Scientist: The target is a WhiB family transcriptional regulator from Streptomyces: MPHLSTQLAALLTLHRHPQWPHRACVRTDAVGEPLLTSQGVRITTELFYATDAKQQRAASKVCTTSCPLVDACRDYALGGDGWWESEGVWGGLTAKERESIRRAQTKRRSRQARQPRPVAVLNWQPTDKQRELVRALARKNDLRAAAESLGSTYASVRWMHARMCRNLGFFPDELTIGQFVAAATNRMADTKKPARRRMADAA

The starting antibody Fv, with its heavy chain (HC) and light chain (LC) each numbered sequentially, is: VH: DVKLQESGGGLVQPGGSLKLSCAASGFTFFSYWMSWVRQTPEKRLEWVAYISPLGLFIYYPDTVKGRFTISRDNAKNTLYLQMNSLKEDTAMYYCAREDSLYSYGAIMLVWGAGTTVTVSS VL: DIQMTQSPSSLSASLGGKVTITCKASQDINKYLAWYQHKPGKGPRLLIHYASILLPGIPSRFSGSGSGRDYSFSISNLEPEDIATYYCLQYDYTYTFGGGTKLEIK

This is the structural model for those sequences.
């Protein structure tokens, strides 16, 4: 059962984020007035709790295009199976979108109860993009910064990183970025040979 | 060469304890899920446990849960099986490295030659 | 727990002949079924995974098929080196072996 201590820890993590003072939903101009969207809509707290779809899209766009905390806010609001943040636009997602994501996650977890463990893939041949991601993470030690350096979206890089973790034998949240880089680098040294079915070490 | 070598088997009385070891070489041990499997005197193969690369996820069948403990020391490239409260546990014990082949699921691919445990009153 | 019923428990066949071994799972295992060969003094040797896929280096006279709960394994053109005990394994999350089939050549 989710507990208030879990919510409090997640909320404190969000509020202690180094970029918390710079969140796009509270920014003002030099005279203290709310900034405007490209369509002239005032960026205020009311916008982020609007119930009509047009205003919700405007709020979401502010989060996704302008907020340095978009992922942290989204992750917070998706926590607790939705019981602690059931309203408003958080991390670029409406309440309905968050509910849809939770339903999909619940279905995926039900299927995962019958899914194989993330066991190292013997014949995995990393792509050039995967190799580039490892190098970028070795320099940046951060997924978002690596995505920016590669000219890729954060979502694409998160998906690629998660898939690579599974191919290395790990659930995505088991490794620090440094551990991921070390494991991936070690594995890529072993896979310099051409792509093919390979049972050499086992056969 | 990829190798697994079990050791620590022997004769033990019912109710006793024994700790098996599996030495791994020729591969990056900390990247692999590892298993223990036993073959009974009746020639049945029975899965005993598996453990994740970092030791965070551990699974047992009901027949040994609470009596057996799988563990690993990644600095020593060694897998362990602590067996307590021994009873109908006479078997040849194998360690195995698990692999995924073309993402068709986890399977025990690399095996040791085994070590014998005899529980005799 | 998923249970595996392997048949027969033993069989004899002539060199050059063909044998078939079956395994039935207590529930749908979605082709997560493997076949192992086991000879004394050695660890088990994986022959087939995902019901029908041979490992590299395994002769094509070994074959597997099946889906759902029902699976088959066959050896054609039997050779003396095929004397062994054969096991199916379901690996849909946890592991369950079949009871084994001891193959003898008459």
């Amino acid at each position: 059962m989710p507990h208030l201590s879990t919510q409090l820890a997640a909320l404190l993590t969000l509020h202690r984020h180094p970029q918390w003072p710079h969140r796009a939903c509270v920014r003002t101009d030099a005279v203290g007035e709310p900034l405007l969207t490209s369509q002239g809509v005032r960026i205020t707290t009311e916008l982020f709790y609007a119930t009509d779809a047009k205003q919700q899209r405007a709020a979401s766009k502010v989060c996704t295009t302008s907020c340095p905390l978009v992922d942290a806010c989204r992750d917070y609001a998706l926590g607790g199976d939705g019981w602690w943040e059931s309203e408003g636009v958080w991390g670029g997602l409406t309440a309905k979108e968050r509910e849809s994501i939770r339903r999909a996650q619940t279905k995926r977890r039900s299927r995962q109860a019958r899914q194989p463990r993330p066991v190292a893939v013997l014949n995995w041949q990393p792509t050039d993009k995967q190799r580039e991601l490892v190098r970028a993470l070795a320099r940046k030690n951060d997924l978002r910064a690596a995505a920016e350096s590669l000219g890729s979206t954060y979502a694409s890089v998160r998906w690629m990183h998660a898939r690579m973790c599974r191919n290395l034998g790990f659930f995505p949240d088991e490794l620090t970025i440094g551990q991921f880089v070390a494991a991936a680098t070690n594995r890529m040294a072993d896979t310099k040979k051409p792509a093919r079915r390979r049972m050499a070490d086992a056969a | 060469d990829v190798k697994l070598q079990e050791s620590g088997g022997g004769l033990v009385q019912p109710g006793g304890s024994l700790k098996l070891s599996c030495a791994a070489s020729g591969f990056t041990f900390f990247s692999y899920w590892m298993s223990w499997v036993r073959q009974t005197p009746e020639k049945r193969l029975e899965w005993v446990a598996y453990i994740s690369p970092l030791g965070l996820f551990i699974y047992y069948p009901d027949t040994v849960k609470g009596r057996f403990t799988i563990s690993r020391d990644n600095a020593k490239n060694t897998l362990y099986l602590q067996m307590n409260s021994l009873k109908e546990d006479t078997a040849m014990y194998y360690c195995a490295r698990e692999d995924s082949l073309y993402s068709y699921g986890a399977i025990m691919l690399v095996w040791g030659a085994g070590t014998t445990v005899t529980v005799s009153s | 727990d998923i249970q595996m019923t392997q048949s027969p428990s033993s069989l004899s066949a002539s060199l050059g002949g063909k044998v078939t071994i079956t395994c039935k799972a207590s529930q749908d295992i979605n082709k997560y079924l493997a076949w192992y060969q086991h000879k004394p003094g050695k660890g088990p040797r994986l022959l087939i995974h995902y019901a029908s896929i041979l490992l590299p280096g395994i002769p094509s006279r070994f074959s597997g098929s099946g889906s759902g709960r029902d699976y088959s394994f066959s050896i054609s053109n039997l050779e003396p080196e095929d004397i062994a005990t054969y096991y199916c394994l379901q690996y849909d999350y946890t592991y369950t072996f079949g009871g084994g089939t001891k193959l003898e050549i008459k």

All structures and binding outcomes here are computed predictions, not measurements.

The first round puts lysine in place of HC Leu56 and isoleucine in place of LC Tyr93. How does it fare?

Colleague: It ranks higher than the start and becomes the current lead. HC Leu56 rests against target Glu174, while lysine only grazes it, though the opposite charges may help. LC Tyr93 brushes target Ala113, Gln115 and Arg117, and isoleucine keeps no lasting contact. The pose also moves, so neither edit can claim the credit.

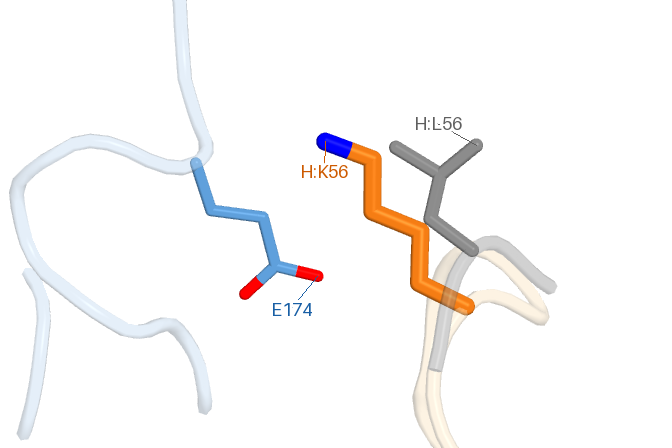
Lysine in place of HC Leu56 beside target Glu174, with the old side chain gray, the new one orange and target residues blue. Only one of the repeated predictions is pictured each time, with dashes for its possible hydrogen bonds; only those that persist from model to model count as bonds in the text.

Scientist: What about glutamine in place of HC Pro53?

Colleague: That is a predicted loss. Proline, in CDR-H2, sits against target Phe170. Glutamine keeps that contact and hydrogen-bonds to the backbone of target Leu168 and Gly169. But the binder shifts, and among other changes HC Ser100 and Leu109 lose their packing on target Val119 and Leu122. That may outweigh the new bonds.

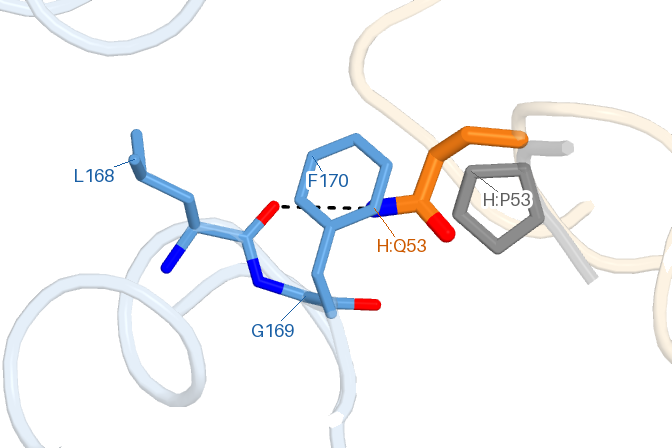
Glutamine in place of HC Pro53, with target Leu168, Gly169 and Phe170.

Scientist: Aspartate in place of HC Ser52, with asparagine in place of HC Ser100?

Colleague: The calculation strongly disfavors the pair, and no reliable pose emerges. HC Ser52 lies near target Glu174, which could repel aspartate. HC Ser100 nestles against target Val119 and Val121 and makes backbone-to-backbone hydrogen bonds with Ala120 and Leu122. A larger side chain might disturb that pairing.

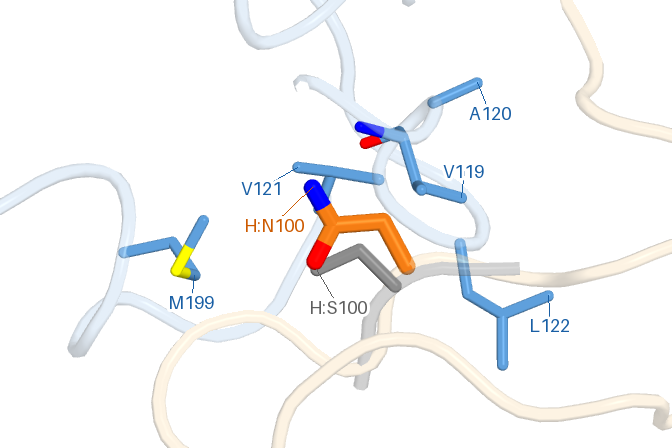
Asparagine in place of HC Ser100, overlaid on the earlier pose, with target Val119 through Leu122 and Met199.

Scientist: Glycine in place of HC Ala106?

Colleague: It is superior by the score and joins the current lead. Alanine, in CDR-H3, leans on target Val119, whereas glycine only skims Val119 and Arg117. Less contact does not explain a gain, but extra room or backbone freedom may let the loop settle into the shifted pose.

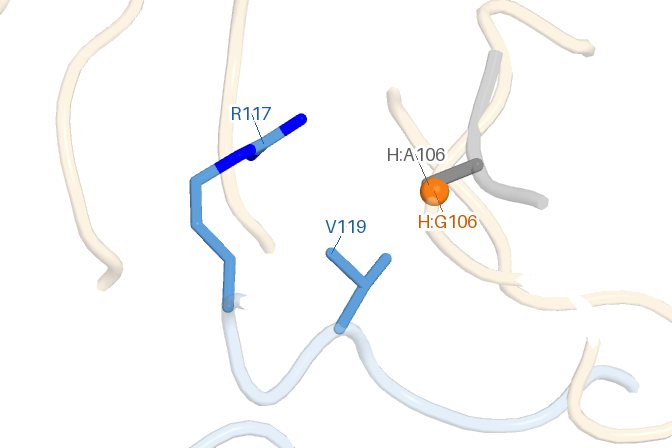
Glycine in place of HC Ala106, with target Arg117 and Val119.

Scientist: Alanine in place of HC Tyr32, plus tyrosine in place of HC Trp33?

Colleague: This ranks far lower, with no dependable placement. In CDR-H1, Tyr32 covers target Ala120, while Trp33 spans target Arg117, Pro118 and Val119 and hydrogen-bonds to the Pro118 backbone. Both edits shrink the aromatic surface facing this loop, so either could be responsible.

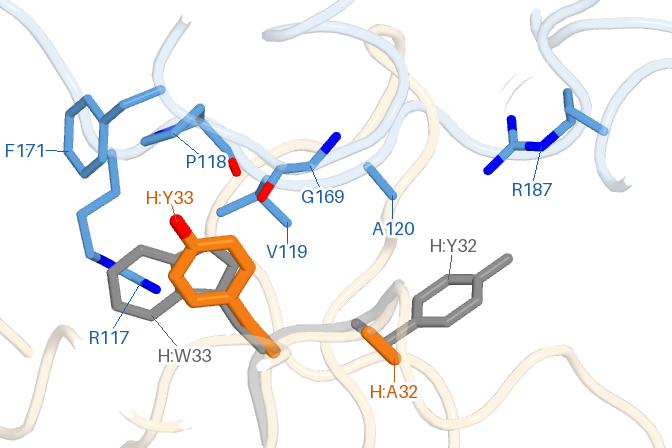
Tyrosine in place of HC Trp33 and alanine in place of HC Tyr32, overlaid on the earlier pose, with target residues including Arg117 through Ala120.

Scientist: How about histidine in place of HC Ser52 and glycine in place of HC Leu109?

Colleague: The result is a large predicted loss, and the pose becomes uncertain. Histidine may crowd the space near target Glu174 that serine occupies lightly. Glycine removes the hydrophobic side chain that meets target Leu122.

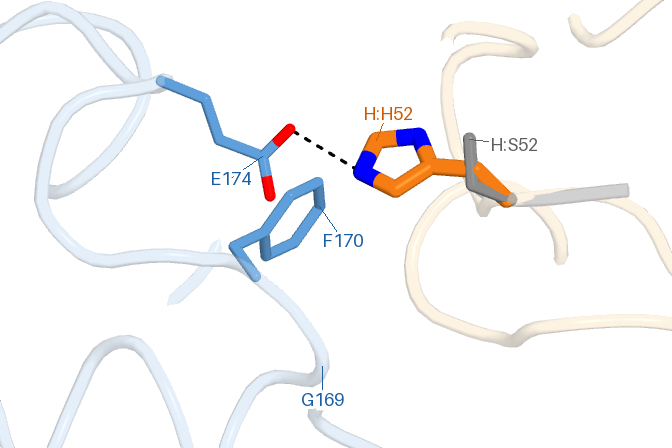
Histidine in place of HC Ser52, with target Gly169, Phe170 and Glu174.

Scientist: Proline in place of HC Tyr32, and glutamate in place of HC Lys56?

Colleague: That pair is far inferior by the score. Glutamate brings a negative charge close to target Glu174, a likely repulsion. Proline touches target Leu122 where tyrosine covers Ala120, and as the binder moves, HC Leu109 loses Leu122. The blame cannot be divided between them.

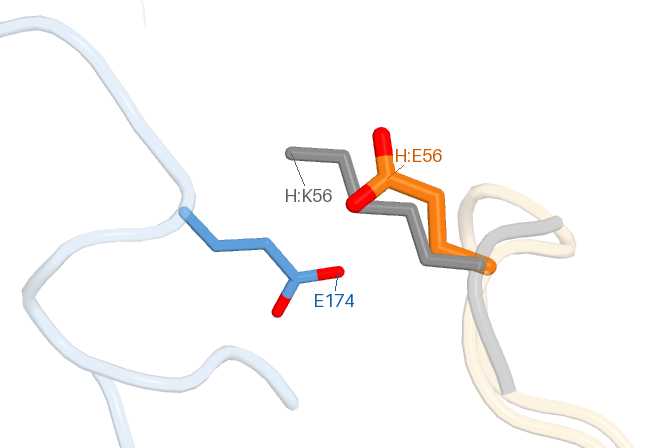
Glutamate in place of HC Lys56, beside target Glu174.

Scientist: And glutamine in place of HC Pro53, now that HC Gly106 is present?

Colleague: Here it ranks far lower. Glutamine again adds hydrogen bonds to the backbone of target Leu168 and Gly169 while retaining Phe170. The pose shifts and contacts form elsewhere, but HC Asp99 and Leu109 both let go of target Leu122, which may be the greater cost.

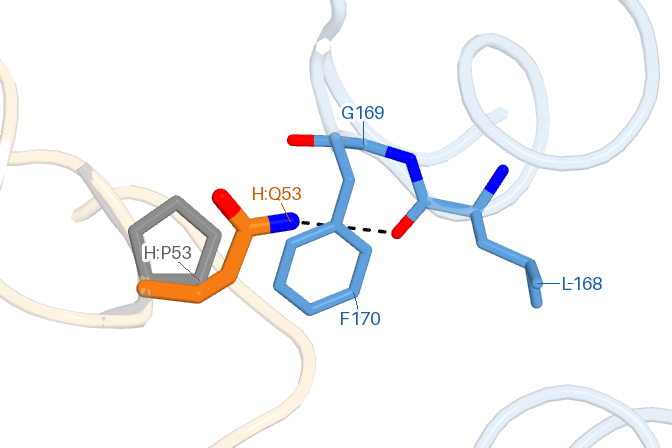
Glutamine in place of HC Pro53, with the old binder overlaid on the new pose, beside target Leu168, Gly169 and Phe170.

Scientist: Asparagine in place of HC Gly106?

Colleague: It is heavily disfavored by the calculation, which finds no convincing pose. Glycine just reaches target Arg117 and Val119. With glycine ahead of alanine and asparagine far behind, this spot seems to have little room for a side chain.

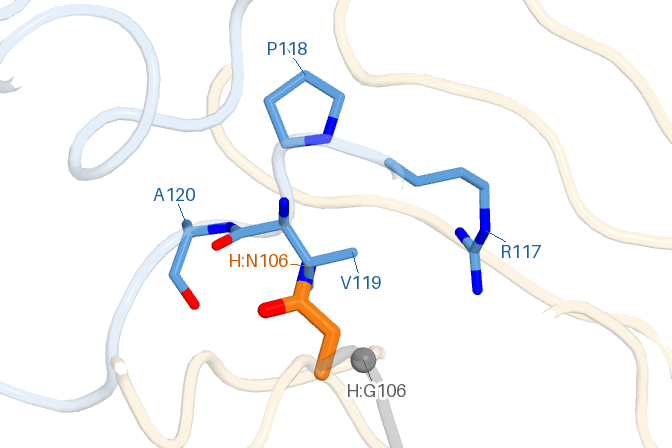
Asparagine in place of HC Gly106, overlaid on the earlier pose, with target Arg117 through Ala120.

Scientist: Glutamate in place of HC Tyr50, together with leucine in place of HC Tyr102?

Colleague: They bring a steep predicted loss and no trustworthy complex. HC Tyr50 both lies against target Arg117 and hydrogen-bonds to it. Glutamate offers a complementary charge but lacks the ring and its reach. HC Tyr102 only brushes target Arg196, so position 50 is the likelier cause, though unproven.

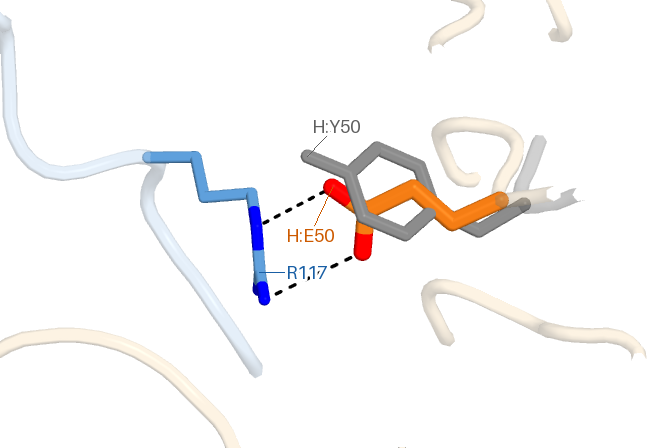
Glutamate in place of HC Tyr50, beside target Arg117.

Scientist: Serine in place of HC Glu98, and arginine in place of LC Tyr50?

Colleague: By the score this is much inferior, with the pose unresolved. HC Glu98 forms a salt bridge with target Arg117, which serine cannot replace. LC Tyr50 has no persistent target contact, but arginine there could have an indirect effect.

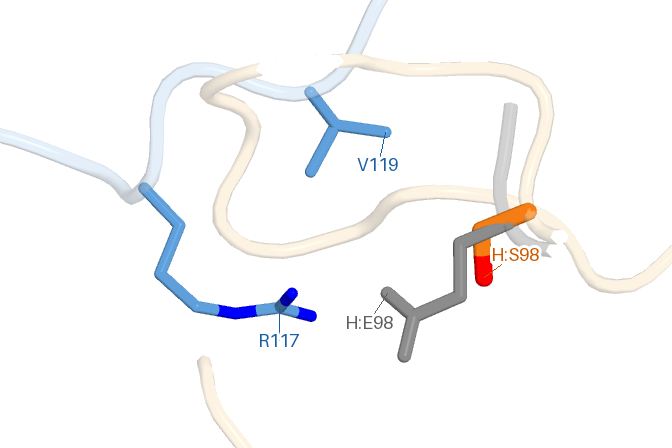
Serine in place of HC Glu98, overlaid on the earlier pose, with target Arg117 and Val119.

Scientist: Leucine in place of HC Ser31, with glutamate in place of HC Tyr104?

Colleague: The calculation favors this design, making it the current lead. Serine only skims target Ala120 and Leu168 through Phe170. Leucine packs against target Phe170, Ala183 and Arg187, plausibly filling a partly hydrophobic patch between loop and helix. In the adjusted pose, HC Phe30 moves from target Phe170 to Asn186, HC Tyr32 hydrogen-bonds to Arg187, and HC Trp33 reaches Phe171. Neither residue at HC 104 holds a contact, so the contacts point to leucine, but the edits are not separated.

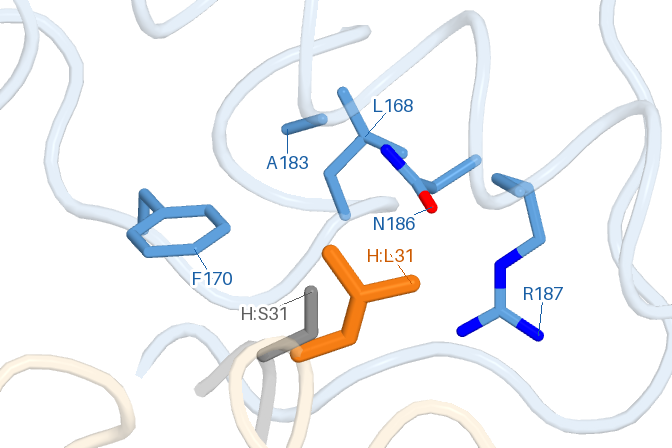
Leucine in place of HC Ser31, with target Leu168, Phe170, Ala183, Asn186 and Arg187.

Scientist: Leucine in place of HC Phe30?

Colleague: That single edit ranks far lower and leaves no credible pose. The phenylalanine lies against Asn186 on the target helix. Leucine is also hydrophobic, so the ring's size or flatness probably matters, perhaps in shaping CDR-H1 too.

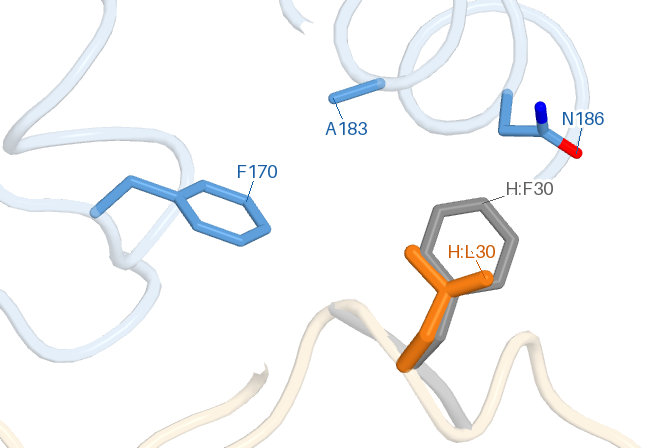
Leucine in place of HC Phe30, overlaid on the earlier pose, with target Phe170, Ala183 and Asn186.

Scientist: Lysine in place of HC Leu54, and methionine in place of HC Phe57?

Colleague: The pair is sharply disfavored, and its placement is unreliable. HC Leu54 contacts target Phe170, and HC Phe57 contacts Phe171 and Glu174. A charge and a flexible chain are probably poor substitutes against those target rings.

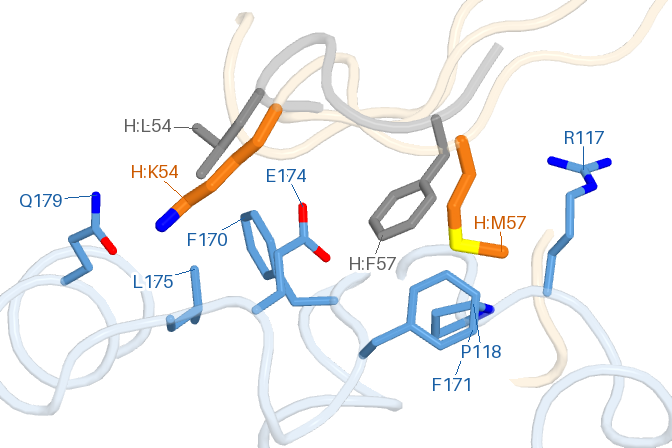
Lysine in place of HC Leu54 and methionine in place of HC Phe57, overlaid on the earlier pose, with target residues including Phe170, Phe171 and Glu174.

Scientist: Glutamine in place of HC Pro53, this time with glycine in place of HC Ser103?

Colleague: It ranks about level, so the current lead stays. Glutamine makes its backbone hydrogen bonds to target Leu168 and Gly169 and keeps Phe170. HC Ser103 grazes target Val121 and Asn167, and glycine only Val121. Gains elsewhere, such as HC Phe30 on target Ala183, may offset losses, such as HC Leu31 on Phe170. Glutamine's cost appears to depend on the surrounding sequence.

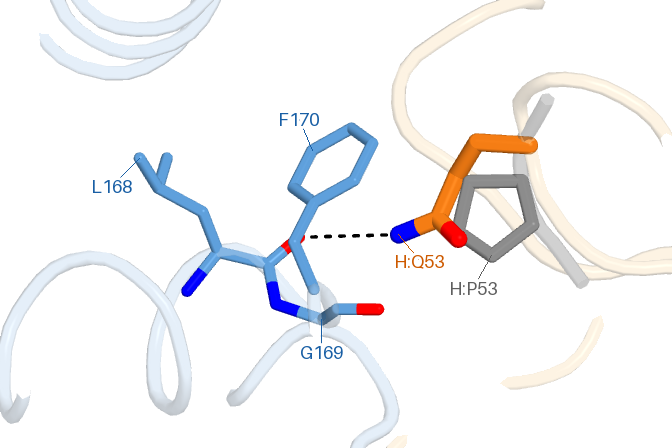
Glutamine in place of HC Pro53, next to target Leu168, Gly169 and Phe170.

Scientist: Leucine in place of HC Tyr50, plus glutamate in place of HC Asp99?

Colleague: A large predicted loss follows, without a well-defined pose. Leucine cannot supply tyrosine's hydrogen bond to target Arg117, and the longer glutamate may fit poorly where aspartate meets target Leu122.

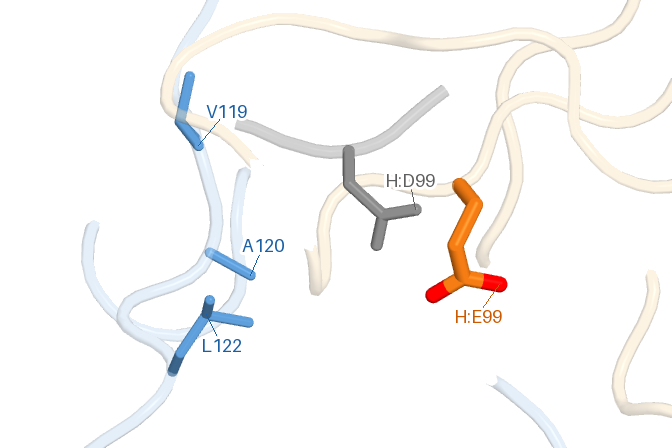
Glutamate in place of HC Asp99, with target Val119, Ala120 and Leu122.

Scientist: Threonine in place of HC Tyr32, and valine in place of HC Ser100?

Colleague: This is far inferior by the score, and no pose is convincing. Threonine is probably too short to reproduce tyrosine's contacts with target Ala120 and Arg187. Branched valine could crowd the backbone pairing of HC Ser100 with target Ala120 and Leu122.

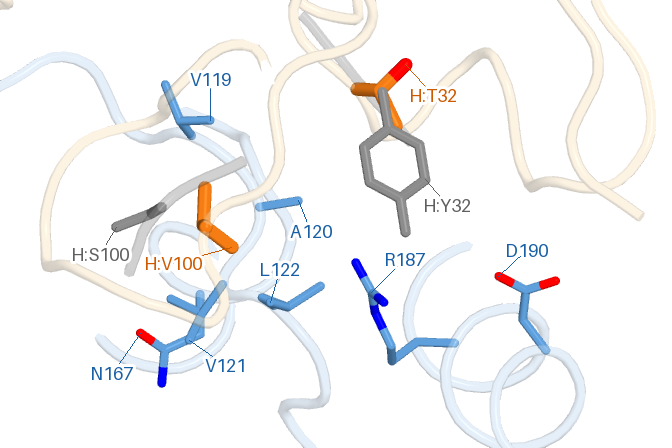
Valine in place of HC Ser100 and threonine in place of HC Tyr32, overlaid on the earlier pose, with target residues including Val119 through Leu122 and Arg187.

Scientist: Which design is best overall?

Colleague: The one carrying HC Leu31, Lys56, Glu104 and Gly106 with LC Ile93. It ranks far higher than the start, with a confidently predicted interface: VH: DVKLQESGGGLVQPGGSLKLSCAASGFTFFLYWMSWVRQTPEKRLEWVAYISPLGKFIYYPDTVKGRFTISRDNAKNTLYLQMNSLKEDTAMYYCAREDSLYSEGGIMLVWGAGTTVTVSS VL: DIQMTQSPSSLSASLGGKVTITCKASQDINKYLAWYQHKPGKGPRLLIHYASILLPGIPSRFSGSGSGRDYSFSISNLEPEDIATYYCLQYDITYTFGGGTKLEIK

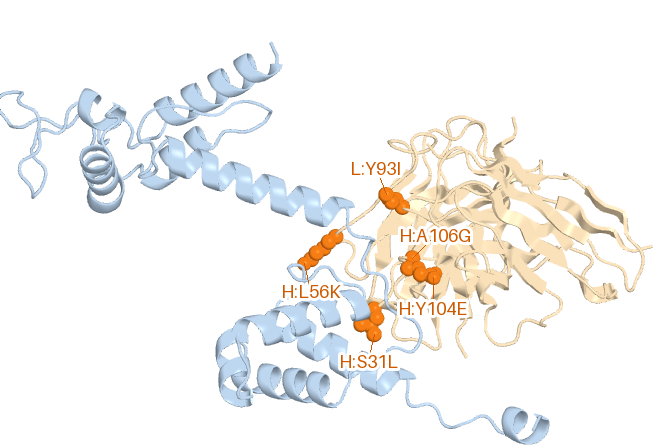
The whole final complex, with the target pale blue, the binder pale orange and side chains that differ from the start as orange spheres.

Scientist: So what does this target want from a binder?

Colleague: Along the target loop from Arg117 to Leu122, the predictions favor surrounding Arg117 with an acid, HC Glu98, and aromatics, HC Trp33, HC Tyr50 and LC Tyr95. They favor a small HC Ser100 pairing with the loop's backbone, glycine at HC 106, and HC Asp99, Leu101 and Leu109 against target Leu122.

Around target Phe170 and Phe171, they favor nonpolar side chains: HC Leu31, Pro53, Leu54 and Phe57. HC Lys56 suits target Glu174, and in the final pose it hydrogen-bonds to that residue's backbone. At the helix, HC Phe30 meets target Asn186 and HC Tyr32 meets Arg187.

The predictions argue against acids near target Glu174, bulk at HC 52, 100 or 106, and shrinking the contacting aromatics, though much of that evidence comes from paired edits. They also give no reason to add hydrogen bonds at the expense of existing packing.